User: What surface does this antibody Fv cover on its target, an Hsp20/alpha crystallin family protein?
Target: MEIERRILKATWGYNGNLEPLYEVEDEDDEILVTFDLPCVRKEDVEINTTKDTVEVIAKMSNAVCWERWGVVQKEISFQSFRRQIRLPEPVEPGKAHASLKNGILRITLPKTKRKVLISIE
Starting binder: VH: EVQLQESGPGLVKPSETLSLTCTVSGFSLKSYYDSWVRQPPGKGLEWLGVMHTGDHTVYNSVFKSRLTISKDNSKNQVSLKLSSVTAADTAVYYCARRALGRYLKPYWGQGTLVTVSS VL: DIVLTQSPDSLAVSLGERATINCRASESLSDIKHNFLHWFQQKPGQPPKLLIYRASKRASGIPDRFSGSGSRTDFTLTISSLQAEDVAVYYCHQYFNFHPTFGGGTKVEIK

In silico complex, binder last:
């Protein structure tokens, strides 16, 4: 029930992918992006970041998560989650990190450093 | 200034549908999250549901079979409907915008008491 | 849903003394860097007010006597020197997995 409920709250996206629920939290020194990706394993997640976007592509590979769908509604099946999000401020993609726990993907994106005054010694 | 204001009938008969409206000002419902929380008299806070951007709604599983949250962006209004009410649904109902990061501050309405009574 | 268990249910503390409120979550509310546990204060006849977010960060305008700590499943709200205006019910709240929940509340009174 819990897993099926989370999948049913996703919406159809372009080309038949589901767009996952997400939140963006804009902090002082970082941006935190959270995605709800039920039934997704860590190895099946792809995260693409630029200085101002983040994209998640995640394939579903666990047949158990489809118990409700596999019995009655094979025609409503979907293969992946996909969502691209425009970030409110520039970030440093090379310093991003992510964790996946119980289908919750969290991506921490440090903001680009601002101009710094250089002291003369 | 950001404001949220709940409105609706204060008295609802058992088995009927409780219907409330939250009118927001100072921000756009297209860009922000809004939620409904209730509090039975003398008891704790119960989260009911959250409307995310893009009109996705997440419901508390206890209430999901009876609960509908919707919005009208042109009127800046979020609506709550709870069907088949009983006396256990008597509560103060709040609409709220939750905090997201340092820039999005939380705001709560004053709340409205709804009594379910014959 | 993630269950939040607060203790104690009520607490009487003398003015100027420390009040400590605990919240235990049925699942970890932490990732590598963040704790997704928040604290609200509710005075009679008022809506809840955010005190602490992300376990330990004070919301805007919140006095230094309020502090939060903890990680994973165990979190604490501390009022270092209780004042008369701190008489309220305190709730922990989580928004870890898009299904927010509240603790049962802790009523704080002056002894």
């Amino acid at each position: 029930m819990e897993i099926e409920r989370r999948i049913l709250k996703a919406t159809w996206g372009y080309n038949g992918n589901l767009e996952p629920l997400y939140e963006v939290e804009d902090e002082d020194d970082e941006i935190l992006v959270t995605f709800d990706l039920p039934c997704v394993r860590k190895e099946d997640v792809e995260i693409n970041t630029t200085k101002d976007t983040v994209e998640v592509i995640a394939k579903m590979s666990n047949a158990v998560c489809w118990e409700r769908w596999g019995v009655v509604q094979k025609e409503i099946s979907f293969q992946s989650f996909r969502r691209q999000i425009r970030l409110p401020e520039p970030v440093e993609p090379g310093k991003a990190h992510a964790s996946l726990k119980n289908g919750i993907l969290r991506i921490t994106l440090p903001k680009t450093k601002r101009k710094v005054l250089i002291s003369i010694e | 200034e950001v404001q949220l204001q709940e409105s609706g009938p204060g008295l609802v008969k058992p088995s009927e549908t409780l219907s409330l409206t939250c009118t927001v000002s100072g921000f756009s419902l297209k860009s922000y999250y809004d939620s409904w929380v209730r509090q039975p008299p003398g008891k704790g806070l119960e989260w009911l549901g959250v409307m995310h951007t893009g009109d996705h709604t997440v419901y508390n599983s206890v209430f999901k079979s009876r609960l509908t949250i919707s919005k009208d962006n042109s009127k800046n209004q979020v609506s709550l409907k709870l069907s088949s009410v009983t006396a256990a649904d008597t509560a103060v109902y709040y609409c709220a915008r939750r905090a997201l990061g340092r820039y999005l501050k939380p705001y709560w309405g004053q709340g409205t008491l709804v009594t379910v009574s014959s | 849903d993630i269950v939040l268990t607060q203790s104690p249910d009520s607490l009487a503390v003398s003015l100027g003394e420390r009040a400590t409120i605990n919240c235990r979550a049925s699942e970890s509310l932490s990732d590598i860097k963040h704790n997704f546990l928040h604290w609200f204060q509710q005075k009679p006849g008022q809506p809840p007010k955010l005190l602490i977010y992300r376990a330990s960060k004070r919301a805007s305008g919140i006095p230094d006597r309020f502090s939060g700590s903890g990680s994973r499943t165990d979190f604490t709200l501390t009022i270092s020197s209780l004042q008369a205006e701190d008489v309220a019910v305190y709730y922990c709240h989580q928004y870890f997995n898009f299904h927010p929940t509240f603790g049962g509340g802790t009523k704080v009174e002056i002894k």

Model: It covers several strands and adjoining loops, including an acidic stretch from Glu23 to Glu30 and a patch around Leu32, Ile104 and Arg106. All structures and effects of swaps here come from computational prediction, without measurement. Numbering runs sequentially along each chain, and binder residues are marked heavy-chain or light-chain.

User: I only have budget for variants that improve binding. Does light-chain Phe96Trp with Asn97Gln qualify?

Model: It doesn't; predicted binding goes down. In CDR-L3, position 96 keeps its contact and backbone hydrogen bond with target Arg106, and position 97 still touches target Ile104. Elsewhere, heavy-chain Leu100 gains target Val24 while heavy-chain Tyr103 loses target Asp26. The larger side chains find no new partners, but neither can be blamed individually.

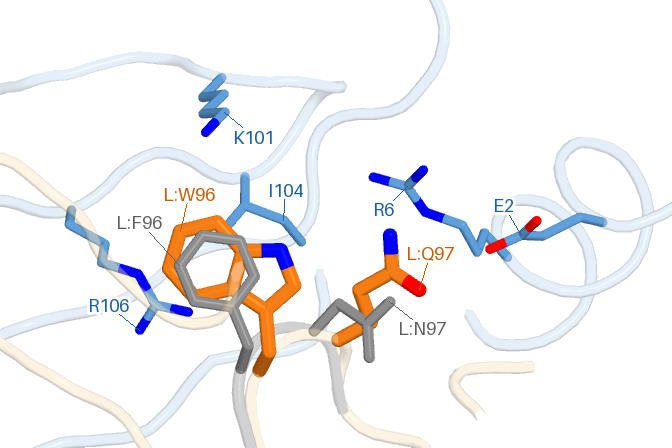
Light-chain Phe96Trp and Asn97Gln near target Ile104 and Arg106, with old side chains gray, new ones orange and target residues blue. Each close-up shows one of several predicted models, with close polar atoms joined by dashes; the description keeps to bonds found in a majority of the models.

User: How does heavy-chain Arg102Lys with light-chain Arg54Phe compare with the running best?

Model: It is predicted to bind more weakly. In CDR-H3, the lysine touches target Asp28 but lacks the arginine's salt bridge to it and backbone hydrogen bond to target Asp26. In CDR-L2, phenylalanine rests against target Glu27, giving up salt bridges to Glu25 and Glu27. Losing charge pairs on this acidic surface plausibly costs binding, although heavy-chain Arg98 picks up Glu25.

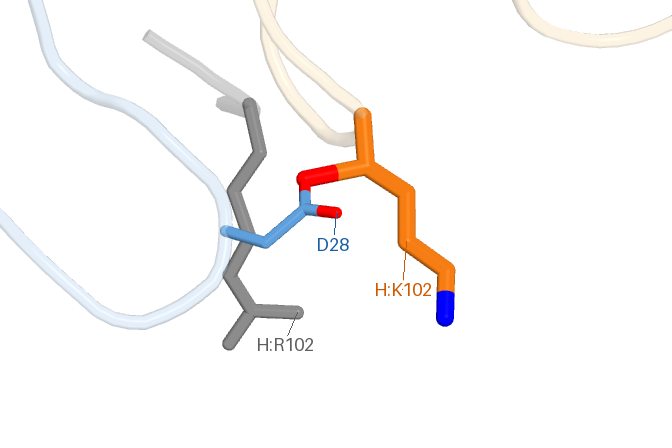
Heavy-chain Arg102Lys by target Asp28, with the old binder overlaid on the new pose.

User: Does heavy-chain Tyr103Pro hurt binding?

Model: No, predicted binding is essentially unchanged. Proline lies against target Asp26 as this CDR-H3 tyrosine does, and a few contacts shift elsewhere. The starting design remains the running best.

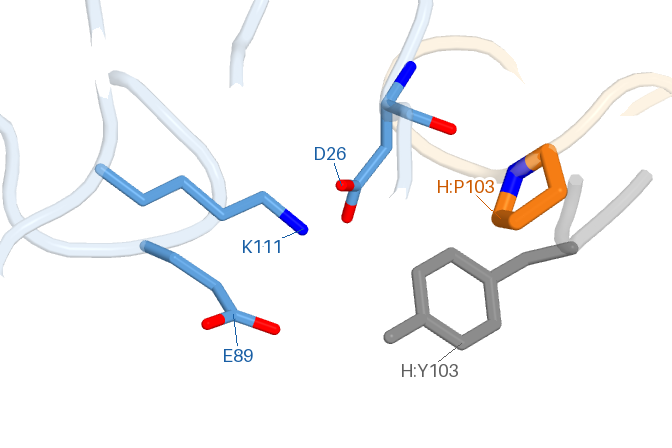
Heavy-chain Tyr103Pro with target Asp26, Glu89 and Lys111.

User: Would heavy-chain Tyr103Val earn a place in my budget?

Model: It wouldn't; predicted binding is flat. Valine also keeps the contact with target Asp26, which suggests the aromatic ring is dispensable.

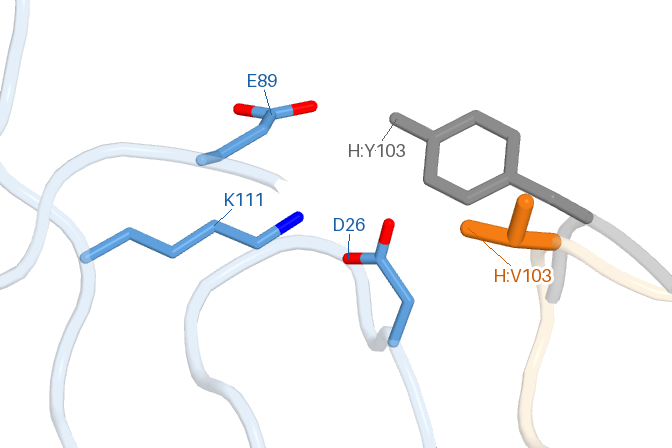
Heavy-chain Tyr103Val with target Asp26, Glu89 and Lys111.

User: Describe how light-chain Phe36Tyr binds compared with the running best.

Model: It binds more weakly in the prediction. This CDR-L1 phenylalanine touches target Leu32 and Arg106, whereas tyrosine keeps only Arg106. The added hydroxyl may fit poorly beside the nonpolar leucine.

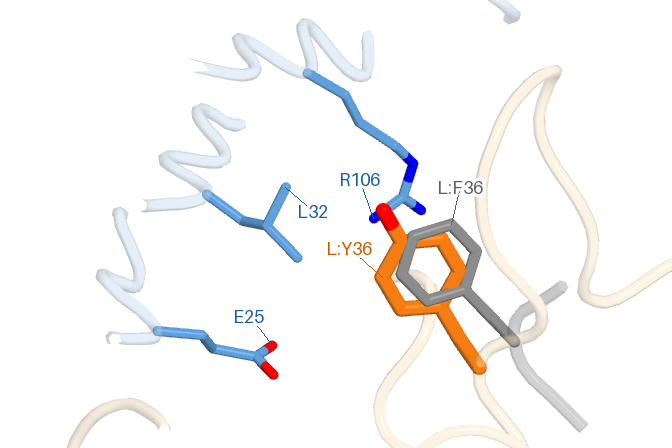
Light-chain Phe36Tyr with target Glu25, Leu32 and Arg106.

User: Does light-chain His34Tyr hurt binding?

Model: No, it is predicted to help greatly. Like the histidine in CDR-L1, tyrosine hydrogen-bonds to target Glu30 and touches Leu32, but it also reaches Glu27. Nearby, light-chain Asp31 gains a hydrogen bond to target Ser99 and a salt bridge to Lys101. The longer side chain may seat the whole loop better. This becomes the running best.

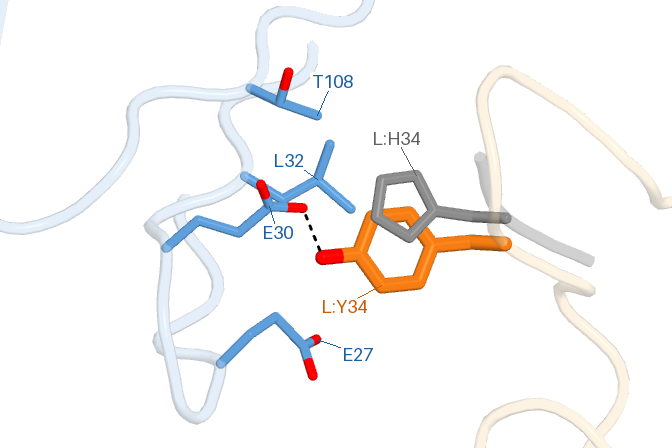
Light-chain His34Tyr with target Glu27, Glu30, Leu32 and Thr108.

User: Does light-chain Phe98Pro qualify as an improvement?

Model: It doesn't; expected binding falls. This CDR-L3 phenylalanine nestles among target Leu21, Tyr22, Glu23, Thr34, Asp36 and Ile104. Proline touches only target Asn102, and the binder shifts on the surface, suggesting that the ring serves as an anchor.

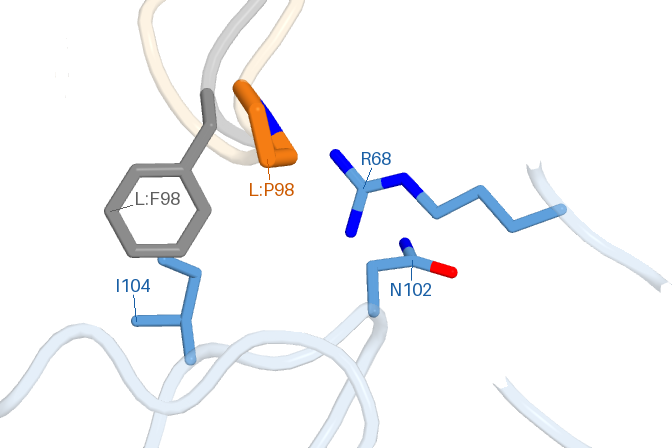
Light-chain Phe98Pro with target Asn102 and Ile104, the old binder overlaid on the new pose.

User: How does light-chain Asp31Gly with Phe98Leu compare with the running best?

Model: It is predicted to bind far more weakly, and its placement is too uncertain to read new contacts. Glycine removes the carboxylate that engages target Ser99, Lys101 and Arg106, while leucine replaces the ring lying between target Leu21 and Ile104. Either loss, or both, could be responsible.

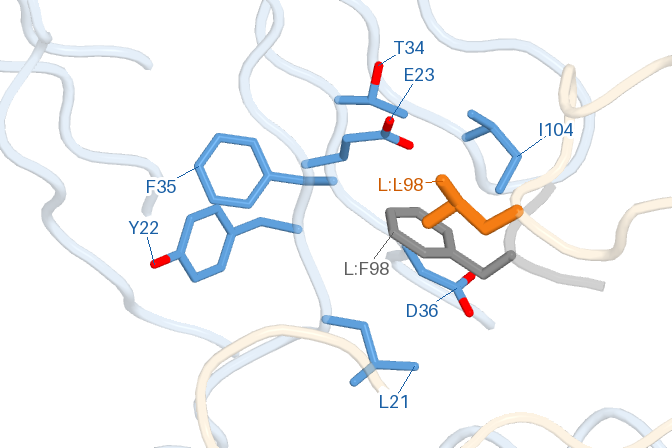
Light-chain Phe98Leu with target Leu21, Tyr22, Glu23, Thr34, Asp36 and Ile104.

User: Is light-chain Ile32Leu harmful?

Model: No, computed binding stays about level. The CDR-L1 isoleucine touches target Ser99, Arg106 and Thr108, and leucine, similarly sized and nonpolar, keeps Ser99 and Arg106. The swap is not carried forward from this trial.

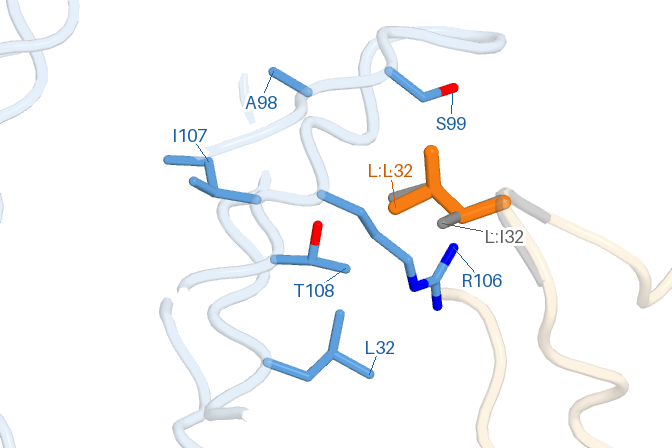
Light-chain Ile32Leu with target Ser99, Arg106 and Thr108.

User: Is heavy-chain Val58Tyr with light-chain Asp31Glu worth my budget?

Model: It isn't; predicted binding drops sharply. In CDR-H2, tyrosine leans on target Leu21, which valine only grazes, but heavy-chain His56 loses that contact. Glutamate keeps the salt bridge to target Arg106 yet loses Ser99 and Lys101. That network may need aspartate's shorter reach, though the tyrosine could share the blame.

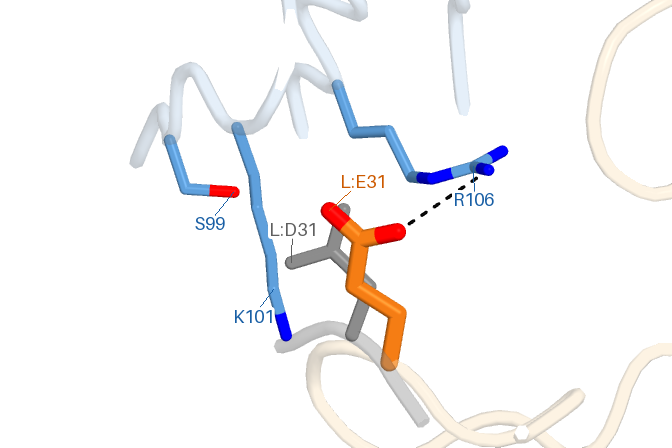
Light-chain Asp31Glu with target Ser99, Lys101 and Arg106.

User: Describe heavy-chain Tyr33Val with Arg102Lys against the running best.

Model: It is predicted to bind about equally well. In CDR-H1, valine loses the tyrosine's hydrogen bond to the target Tyr22 backbone and only brushes Glu23. Arginine 102 of the heavy chain hardly meets target Asp26 in the running best, while lysine makes a backbone hydrogen bond there and a salt bridge to Asp28. Light-chain Asp31 also loses its bridge to target Lys101. Gains and losses may cancel, and neither swap is kept.

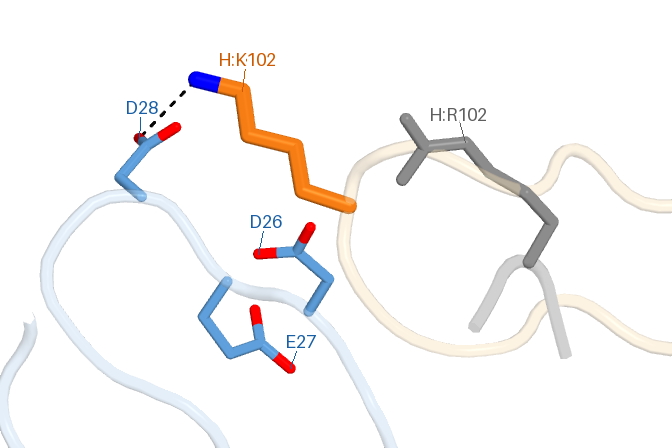
Heavy-chain Arg102Lys with target Asp26, Glu27 and Asp28, the old binder overlaid on the new pose.

User: Does heavy-chain His52Tyr with light-chain Ile32Leu hurt binding?

Model: No, the prediction is that it helps. In CDR-H2, tyrosine keeps the histidine's contact with target Leu21 and adds Glu23, while leucine retains target Ser99, Arg106 and Thr108. Heavy-chain Thr53 now touches target Tyr22, and light-chain Tyr95 hydrogen-bonds to target Glu25. Since Ile32Leu alone is neutral, the larger ring is the likelier cause, though the pairing may matter. Both swaps join the running best.

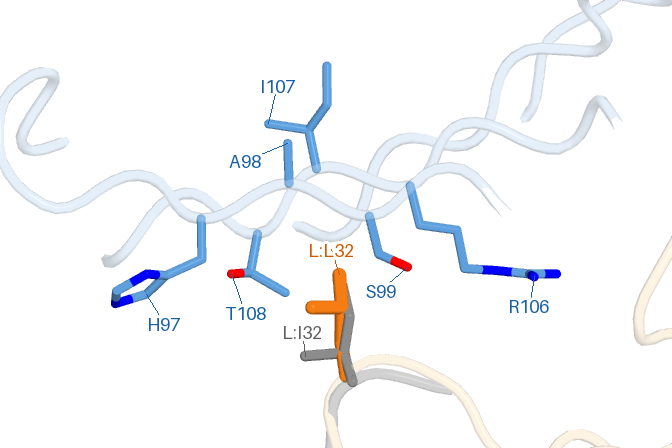
Light-chain Ile32Leu with target Ser99, Arg106 and Thr108.

User: Does heavy-chain Arg98Asn with light-chain Tyr34Trp qualify for my budget?

Model: It doesn't; modelled binding falls steeply. In CDR-H3, the arginine's salt bridge to target Glu23 disappears, and asparagine finds no stable partner. Heavy-chain Tyr52 and Thr53 lose contacts too. Tryptophan keeps the tyrosine's contacts, including the hydrogen bond to target Glu30, and adds Glu25 and Thr108. The lost charge pair is a plausible cause, but the bulkier ring is not tested separately.

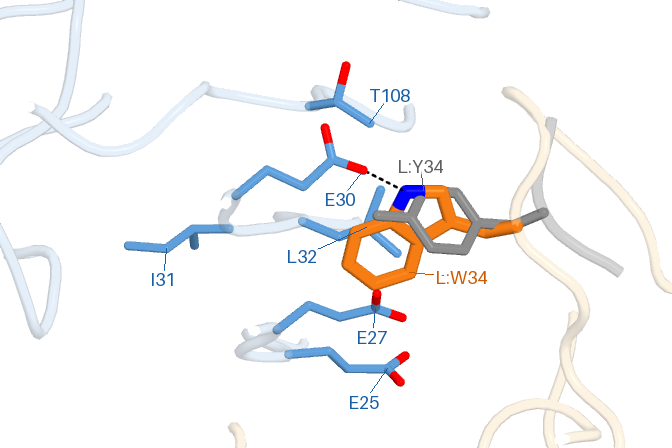
Light-chain Tyr34Trp with target Glu25, Glu27, Glu30, Leu32 and Thr108.

User: How does heavy-chain Tyr103Pro compare on the present running best?

Model: It is predicted to bind much as the running best does. Proline again preserves the contact with target Asp26. Heavy-chain Gly101 gains a backbone hydrogen bond to target Val24, while heavy-chain Tyr52 and Leu100 lose target Glu23, perhaps an even trade. The tyrosine stays.

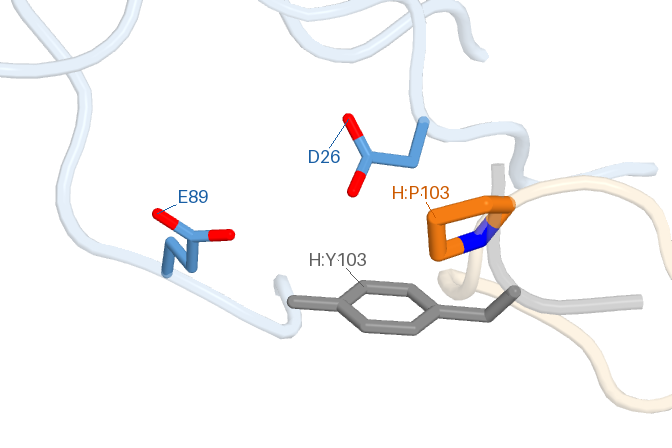
Heavy-chain Tyr103Pro with target Asp26 and Glu89.

User: Which design is best overall?

Model: The one carrying heavy-chain His52Tyr and light-chain Ile32Leu and His34Tyr. It is predicted to bind far better than the start, with a confidently modelled interface.
Final design: VH: EVQLQESGPGLVKPSETLSLTCTVSGFSLKSYYDSWVRQPPGKGLEWLGVMYTGDHTVYNSVFKSRLTISKDNSKNQVSLKLSSVTAADTAVYYCARRALGRYLKPYWGQGTLVTVSS VL: DIVLTQSPDSLAVSLGERATINCRASESLSDLKYNFLHWFQQKPGQPPKLLIYRASKRASGIPDRFSGSGSRTDFTLTISSLQAEDVAVYYCHQYFNFHPTFGGGTKVEIK

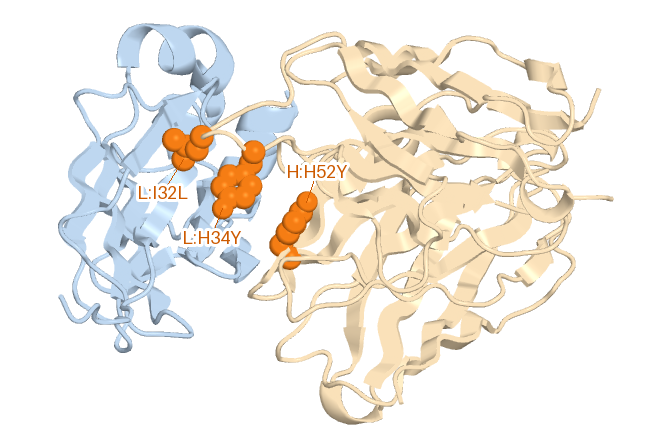
The whole final complex, with the target pale blue, the binder pale orange and side chains that differ from the start as orange spheres.

User: What does this target want from a binder?

Model: The predictions favor aromatic rings at particular sites: tyrosine at light-chain 34 across target Glu27, Glu30 and Leu32, phenylalanine at light-chain 36 against Leu32, and phenylalanine at light-chain 98 between target Leu21 and Ile104. Tyrosine at heavy-chain 52, over target Leu21 and Glu23, probably helps too.

They also favor matched charges, although that evidence comes from paired swaps. Heavy-chain Arg98 meets target Glu23, light-chain Arg54 meets target Glu25 and Glu27, and arginine or lysine at heavy-chain 102 can meet target Asp28. Light-chain Asp31 complements target Lys101 and Arg106 while hydrogen-bonding to Ser99.

Heavy-chain 103 tolerates tyrosine, valine or proline, and light-chain 32 takes isoleucine or leucine. The predictions argue against removing those charge pairs, replacing the ring at light-chain 98, adding a hydroxyl at light-chain 36, or enlarging light-chain 96 and 97 together.